Scientist: This site on an archaeal Roadblock/LAMTOR2 domain-containing protein mixes leucines with charged and polar side chains. How does a minibinder cover the greasy parts without stranding polar groups away from water?

The target is: MKPIYISERGVGGLKRRLHDILKWGHEGLSDQYLLVLFRTDGLIITSIPELPEDDLDIGSAIYSLVTGVQKLAYNVGIDNTNTIILTGNSTSVVIVIRDEVGVMAISDRGVNLGLILLQLETILDKCLEVLTRERV

The starting binder is: HLSDEELYERILEVVQEIARKLKAGEEVSRELEQELRELAFELFKRAEDQGNPYPPEVQVQPDGRLKFRFTDKDTGKEKYLIKDSNGNFSLEEA

The predicted pose of the binder on its target:
């Protein structure tokens, strides 16, 4: 990702660049996935597909989940709790977190875990490059 | 375009290089980590597109780590290169 520096000023431009990365990452996967880019404080940055307006509490749920996992990990001595995998009977949630930013994939079908983890890592890597570059 | 066999051989070459660096206490570059990640993604994508299982030499762990099985050229013993989601690497005896 090598955007023109001048065109990427301002908060709206940043969100657009992050959205474009998420869209790119989504296009590399089957269409079973909902992808959500988020901050660990519960702010939803963007998603693909766009979340319905009546899907009210996903940010709060993310905050509660991440906070709870981090507390458990701390108490049992787990280092580097940057991957969260939830598997139900038919629904899976896969989350990768780094530097207070995360990408979540939700699927109502079986997941190709190796594939989705690699894609989420790449999405997150690209997003963090954009966030770091904005400080220059 | 790499064939499936060429893709696997390239993965093994990168795995061997990372293993050499770990044993020597050298830093594994970001570029080398990215290369392994991209090769592994292609391998898994091809398996998904073809409806095939992953090759047994590349294992996805329940905790999300990847294990790459290889023969250590120094000892002749089988080892795993372990990759986590942060791009950190370690070695494990098979």
């Amino acid at each position: 990702m090598k955007p023109i520096y001048i065109s990427e000023r301002g908060v709206g431009g940043l969100k657009r660049r992050l959205h474009d990365i998420l869209k790119w990452g989504h296009e590399g996967l089957s269409d079973q996935y909902l992808l959500v880019l988020f901050r660990t404080d519960g702010l939803i940055i963007t998603s693909i597909p766009e979340l319905p307006e009546d899907d009210l509490d996903i940010g709060s749920a993310i905050y509660s989940l991440v906070t709870g996992v981090q507390k458990l990990a701390y108490n049992v001595g787990i280092d580097n709790t940057n991957t969260i995998i939830l598997t139900g009977n038919s629904t899976s949630v896969v989350i990768v977190i780094r530097d207070e930013v995360g990408v979540m994939a939700i699927s109502d079908r079986g997941v190709n875990l190796g594939l989705i983890l690699l894609q989420l890592e790449t999405i997150l890597d690209k997003c963090l490059e954009v966030l770091t570059r904005e400080r220059v | 375009h790499l064939s499936d066999e060429e893709l696997y051989e390239r993965i093994l070459e990168v795995v061997q290089e990372i293993a050499r660096k770990l044993k020597a206490g050298e830093e594994v570059s970001r570029e080398l980590e990215q290369e392994l990640r991209e090769l592994a993604f292609e391998l898994f994508k091809r398996a998904e597109d073809q409806g095939n299982p992953y090759p047994p030499e590349v294992q996805v762990q329940p905790d999300g780590r990847l294990k790459f099985r290889f023969t250590d050229k120094d000892t002749g013993k089988e080892k795993y290169l372990i990759k986590d989601s942060n791009g950190n690497f370690s070695l494990e005896e098979a």

Colleague: Every structure and binding outcome here is predicted, with nothing measured. Each variant carries binder mutations and is compared with the incumbent, the best design so far.

Scientist: What happens with glutamine in place of Phe44?

Colleague: The variant is inferior by the score. Phe44, on the binder's second helix, covers target Gly114, Leu115 and Leu118, while glutamine yields no reliable pose. A polar amide probably suits that nonpolar patch poorly.

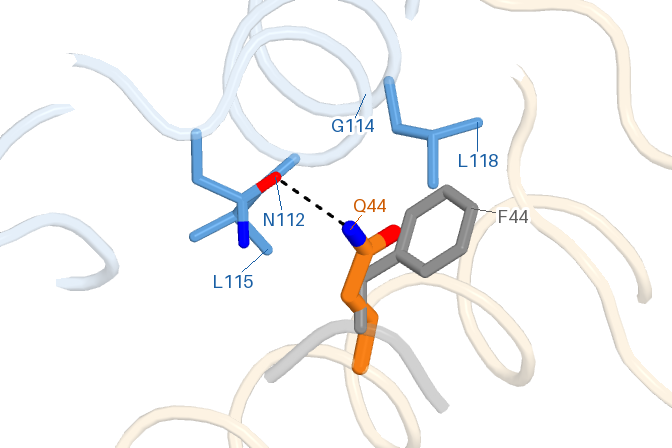
Glutamine (orange) in place of Phe44 (gray), with target Asn112, Gly114, Leu115 and Leu118 in blue. Here and below, any dashes link polar atoms that lie close in one sampled model; some don't hold up in repeat predictions, and the text doesn't count them.

Scientist: And lysine in place of Arg30?

Colleague: The score is essentially unchanged, so arginine stays. Lysine adds a salt bridge to target Asp125, but either side chain puts positive charge near target Arg98.

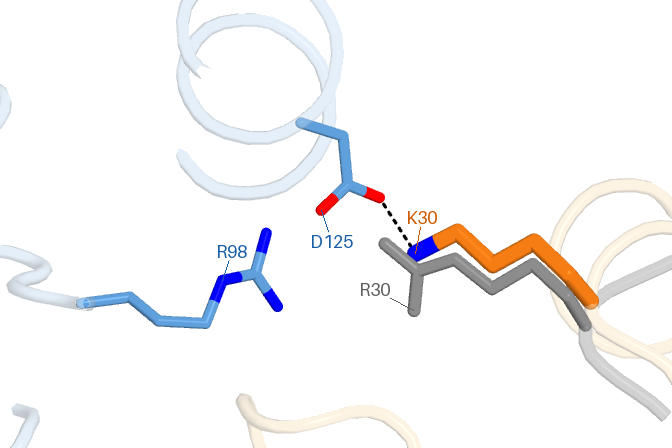
Lysine in place of Arg30, with target Arg98 and Asp125.

Scientist: Threonine in place of Lys45, tryptophan in place of Val60 and valine in place of Asp63?

Colleague: Far inferior. Lys45 lies against target Leu115, and Val60, on the first strand, against target Leu113 and Gly114. The variant has no dependable placement; tryptophan may be too bulky, though its effect isn't isolated.

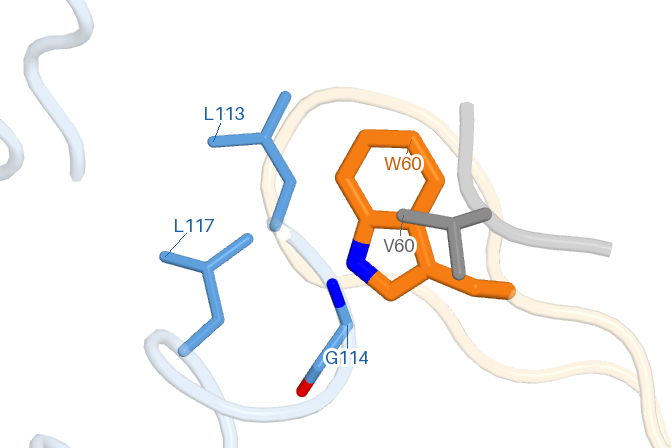
Tryptophan in place of Val60, with target Leu113, Gly114 and Leu117.

Scientist: What about isoleucine in place of Glu38?

Colleague: It is far superior by the score and becomes the incumbent. Glutamate has no stable partner here on the second helix, whereas isoleucine rests against target Lys126. The binder shifts, bringing Phe41 onto target Trp24 and Gly25 and letting Gln34 hydrogen-bond to target Glu129. Extending the helix's nonpolar face plausibly helps.

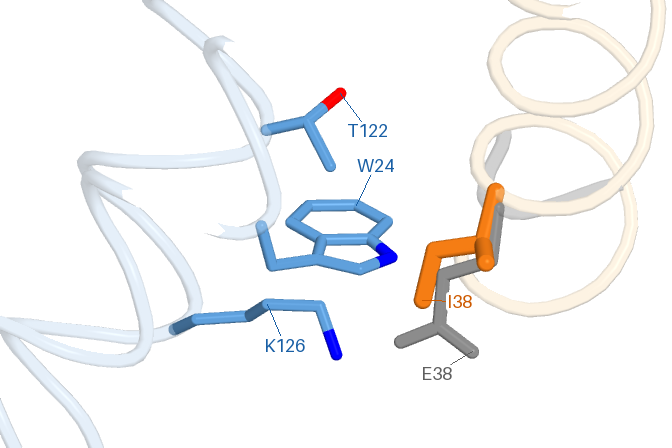
Isoleucine in place of Glu38, the old binder overlaid on the new pose, with target Trp24, Thr122 and Lys126.

Scientist: Threonine in place of Ile38, tyrosine in place of Phe41 and glutamate in place of Lys45?

Colleague: By the score, far inferior. The pose moves, threonine loses target Lys126, and glutamate lacks lysine's hydrogen bond to the backbone of target Trp24. Tyrosine's new bond to the backbone of target Gly28 apparently cannot compensate.

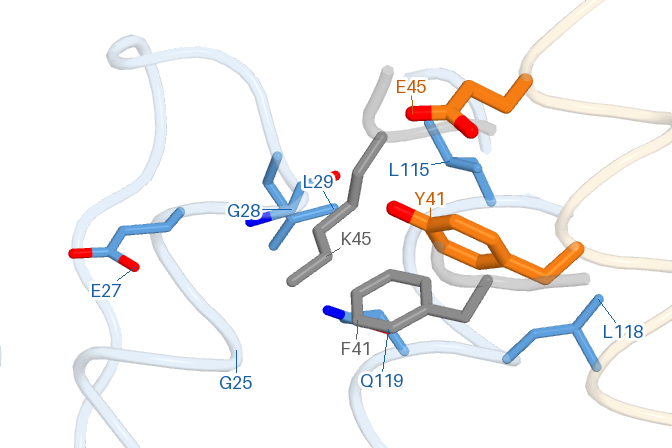
Tyrosine in place of Phe41 and glutamate in place of Lys45, with target Gly28, Leu115 and Leu118.

Scientist: Histidine in place of Phe41, tryptophan in place of Glu42, leucine in place of Phe44 and serine in place of Asp49?

Colleague: That combination is far inferior, and its pose is uncertain. Both phenylalanines cover target Leu115 and Leu118, and Glu42 hydrogen-bonds to target Trp24. The more polar histidine is one possible cause.

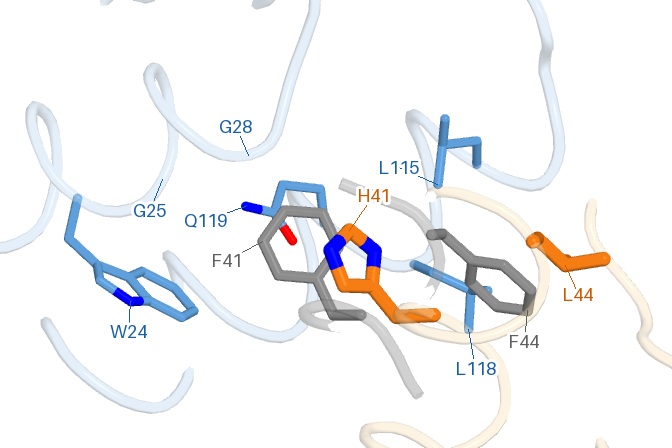
Histidine in place of Phe41 and leucine in place of Phe44, with target Trp24, Leu115 and Leu118.

Scientist: Lysine in place of Arg37, glutamine in place of Asp49 and proline in place of Leu66?

Colleague: Far inferior, with no convincing complex. Arg37 pairs with target Asp125 and, like Leu66, touches target Leu118. Proline, lacking a backbone amide hydrogen, may disrupt the binder's second strand.

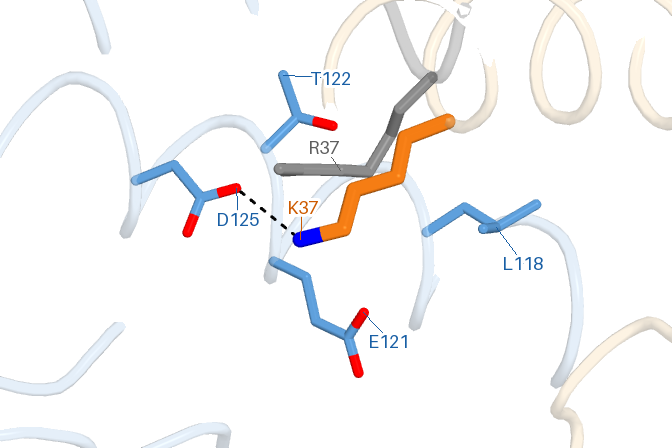
Lysine in place of Arg37, with target Leu118, Glu121, Thr122 and Asp125.

Scientist: Aspartate in place of Glu42, asparagine in place of both Lys45 and Asp49, and serine in place of Tyr54?

Colleague: This too is far inferior. Glu42 and Lys45 both hydrogen-bond to target Trp24. Shorter side chains might not reach, but without a trustworthy pose that remains conjecture.

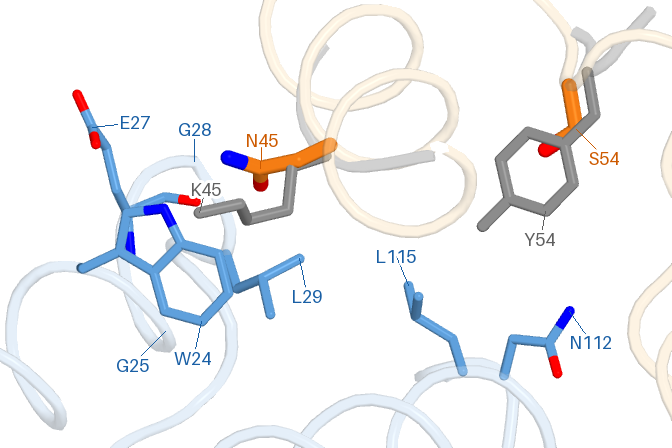
Asparagine in place of Lys45 and serine in place of Tyr54, overlaid on the earlier pose, with target Trp24 and Asn112.

Scientist: Methionine in place of Phe44, arginine in place of Tyr54 and isoleucine in place of Leu66?

Colleague: The score rates it far inferior. In a shifted pose, methionine keeps target Leu115 but loses Leu118, which isoleucine only grazes, and arginine finds no partner. Poorer coverage of that leucine may contribute.

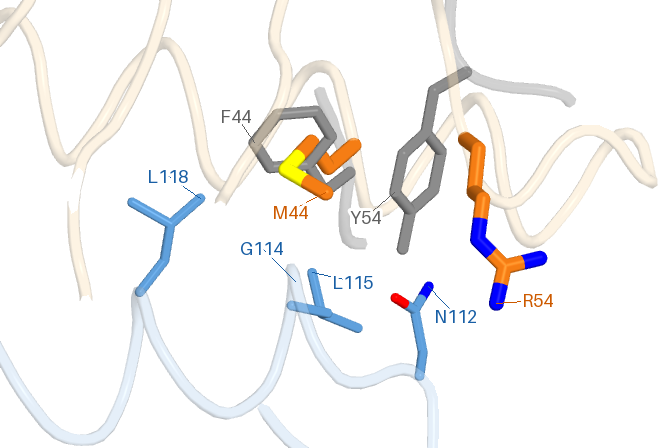
Methionine in place of Phe44 and arginine in place of Tyr54, the old binder overlaid on the new pose, with target Leu115 and Leu118.

Scientist: Leucine in place of Phe44, aspartate in place of Pro62, isoleucine in place of Lys77 and alanine in place of Ser85?

Colleague: Superior by the score, so all four carry forward. Leu44 retains target Leu115, though not Leu118, and loop residue Asp62 meets target Leu113, which proline only brushed. Ile77 and Ala85 make no lasting contact, while Arg37 gains a salt bridge to target Glu121. No single mutation can take the credit.

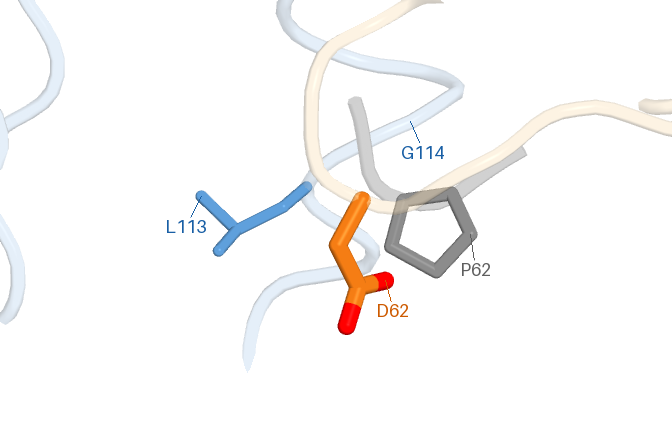
Aspartate in place of Pro62, with target Leu113 and Gly114.

Scientist: Alanine in place of Tyr8, glutamate in place of Ile38 and aspartate in place of Tyr54?

Colleague: The result is inferior. Position 8 makes no steady contact either way, but Ile38's packing against target Thr122 and Tyr54's hydrogen bond to target Asn112 both disappear. That fits the earlier preference for isoleucine.

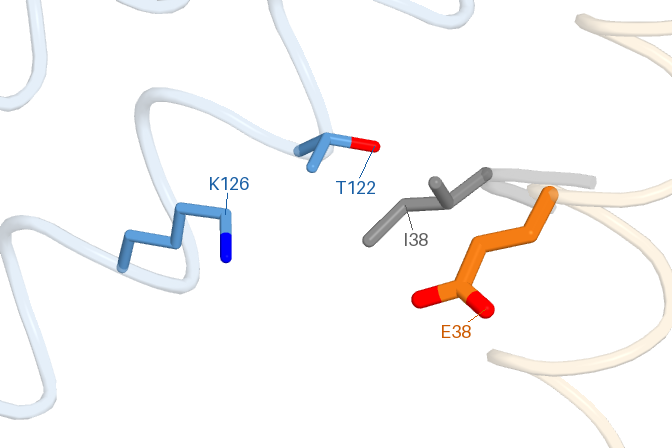
Glutamate in place of Ile38, with target Thr122 and Lys126.

Scientist: Serine in place of Glu33, valine in place of Ile38, leucine in place of Lys45 and arginine in place of Lys83?

Colleague: Far inferior by the score. Binder Ile38, Lys45 and Lys83 engage target Thr122, Leu29 and Glu121 respectively. The variant cannot be placed reliably, so the cause is unresolved.

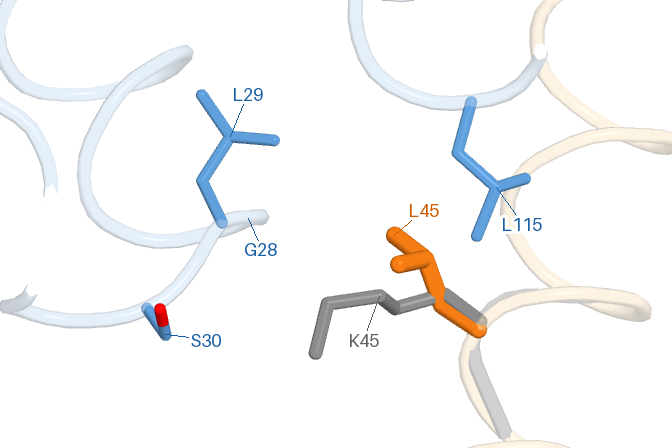
Leucine in place of Lys45, overlaid on the earlier pose, with target Gly28, Leu29 and Leu115.

Scientist: Methionine in place of Lys45, glutamine in place of Glu48 and phenylalanine in place of Leu66?

Colleague: Again far inferior, without a credible pose. Three contacts are altered together: Lys45 against target Leu29, Glu48's hydrogen bond to target Asn112, and Leu66 against target Leu118.

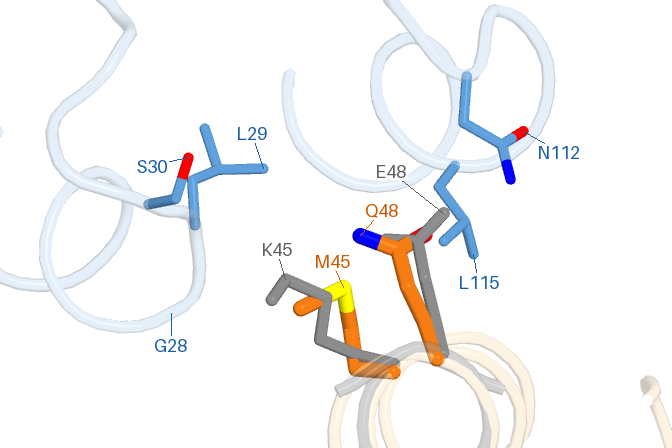
Methionine in place of Lys45 and glutamine in place of Glu48, with target Leu29, Asn112 and Leu115.

Scientist: Lysine in place of Glu33, leucine in place of Phe41, tyrosine in place of Lys45 and phenylalanine in place of Tyr54?

Colleague: It comes out far inferior, despite new hydrogen bonds from Tyr45. Leucine misses target Gly28, Leu29 and Leu115, which Phe41 reaches, and Phe54 lacks the hydroxyl that bonds to target Asn112.

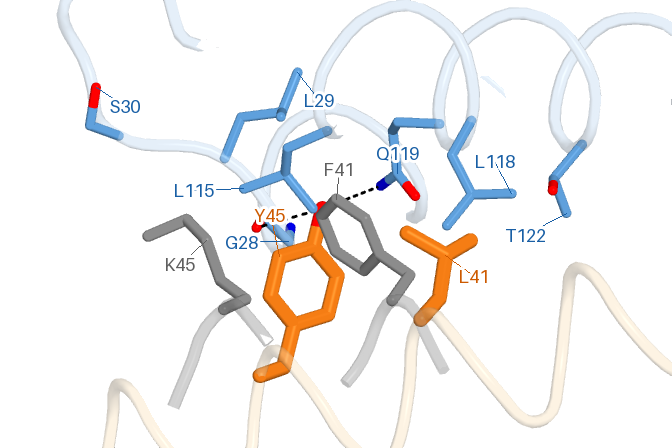
Leucine in place of Phe41 and tyrosine in place of Lys45, with target Gly28, Leu115 and Gln119.

Scientist: Methionine in place of Glu33, glutamine in place of Tyr54 and arginine in place of Lys83?

Colleague: Inferior by the score. Arginine preserves the salt bridge to target Glu121, and methionine removes a likely repulsion there. However, the binder shifts, and glutamine loses the bond to target Asn112.

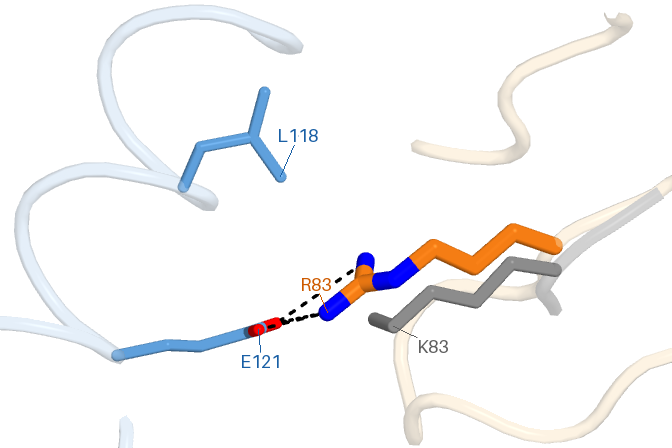
Arginine in place of Lys83, the old binder overlaid on the new pose, with target Leu118 and Glu121.

Scientist: Serine in place of Ile38, tyrosine in place of Phe41, glutamine in place of Lys45 and phenylalanine in place of Tyr54?

Colleague: This variant is far inferior. Serine gives up target Thr122, neither Tyr41 nor Gln45 holds target Leu29, and Phe54 trades a hydrogen bond for contact with target Leu115.

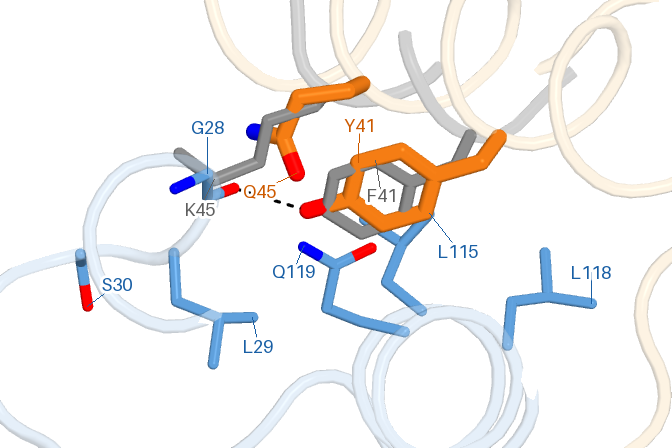
Tyrosine in place of Phe41 and glutamine in place of Lys45, with target Gly28, Leu29 and Leu115.

Scientist: What about isoleucine in place of Lys83?

Colleague: By the score it is inferior. The third strand loses its salt bridge to target Glu121, and Arg37 loses its own too. With only one mutation involved, positive charge here appears useful.

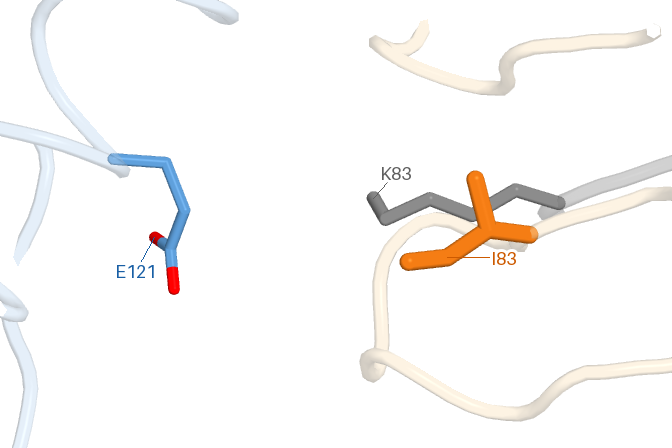
Isoleucine in place of Lys83, with target Glu121.

Scientist: Isoleucine in place of Leu7, leucine in place of Ala47 and glutamine in place of Asn86?

Colleague: Superior by the score, and all three are kept. Neither helical position, 7 or 47, steadily touches the target before or after, and loop residue Gln86 gains only a glancing contact with target Asn82. The contacts don't explain the gain.

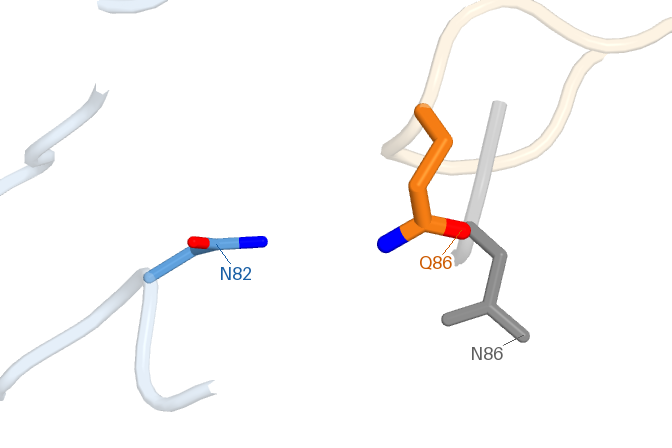
Glutamine in place of Asn86, with target Asn82.

Scientist: Which design is best overall?

Colleague: That one, far superior to the start by the score, with a confidently predicted interface. It carries Ile7, Ile38, Leu44, Leu47, Asp62, Ile77, Ala85 and Gln86.

Its sequence is: HLSDEEIYERILEVVQEIARKLKAGEEVSRELEQELRILAFELLKRLEDQGNPYPPEVQVQDDGRLKFRFTDKDTGIEKYLIKDAQGNFSLEEA

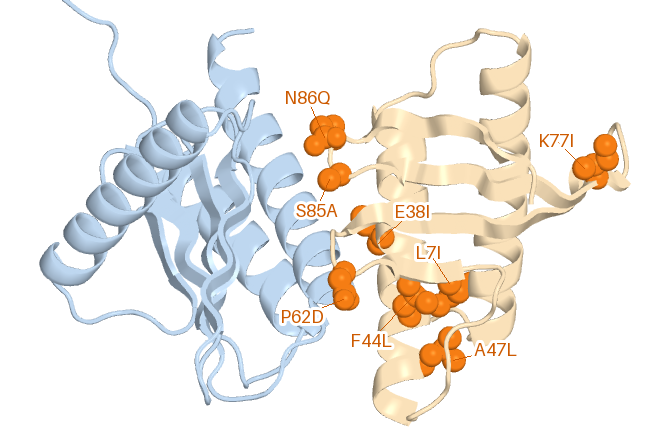
The final complex, target pale blue and binder pale orange, with side chains that differ from the start as orange spheres.

Scientist: So what does this target want from a binder?

Colleague: The predictions favor a nonpolar cover for target Leu115 and Leu118, made from binder Phe41, leucine or phenylalanine at 44, Val60 and Leu66. Ile38, the clearest single gain, extends it to target Thr122.

Around that cover they favor positive Arg37 facing target Glu121 and Asp125, Lys83 facing the same glutamate, Lys45 reaching target Leu29, and Glu48 and Tyr54 hydrogen-bonding to target Asn112.

They disfavor glutamine at 44, glutamate at 38 and swapping the charge at 83 for isoleucine. Every variant replacing Phe41, Lys45 or Tyr54 is also inferior, though always with other mutations present, so those warnings are less certain.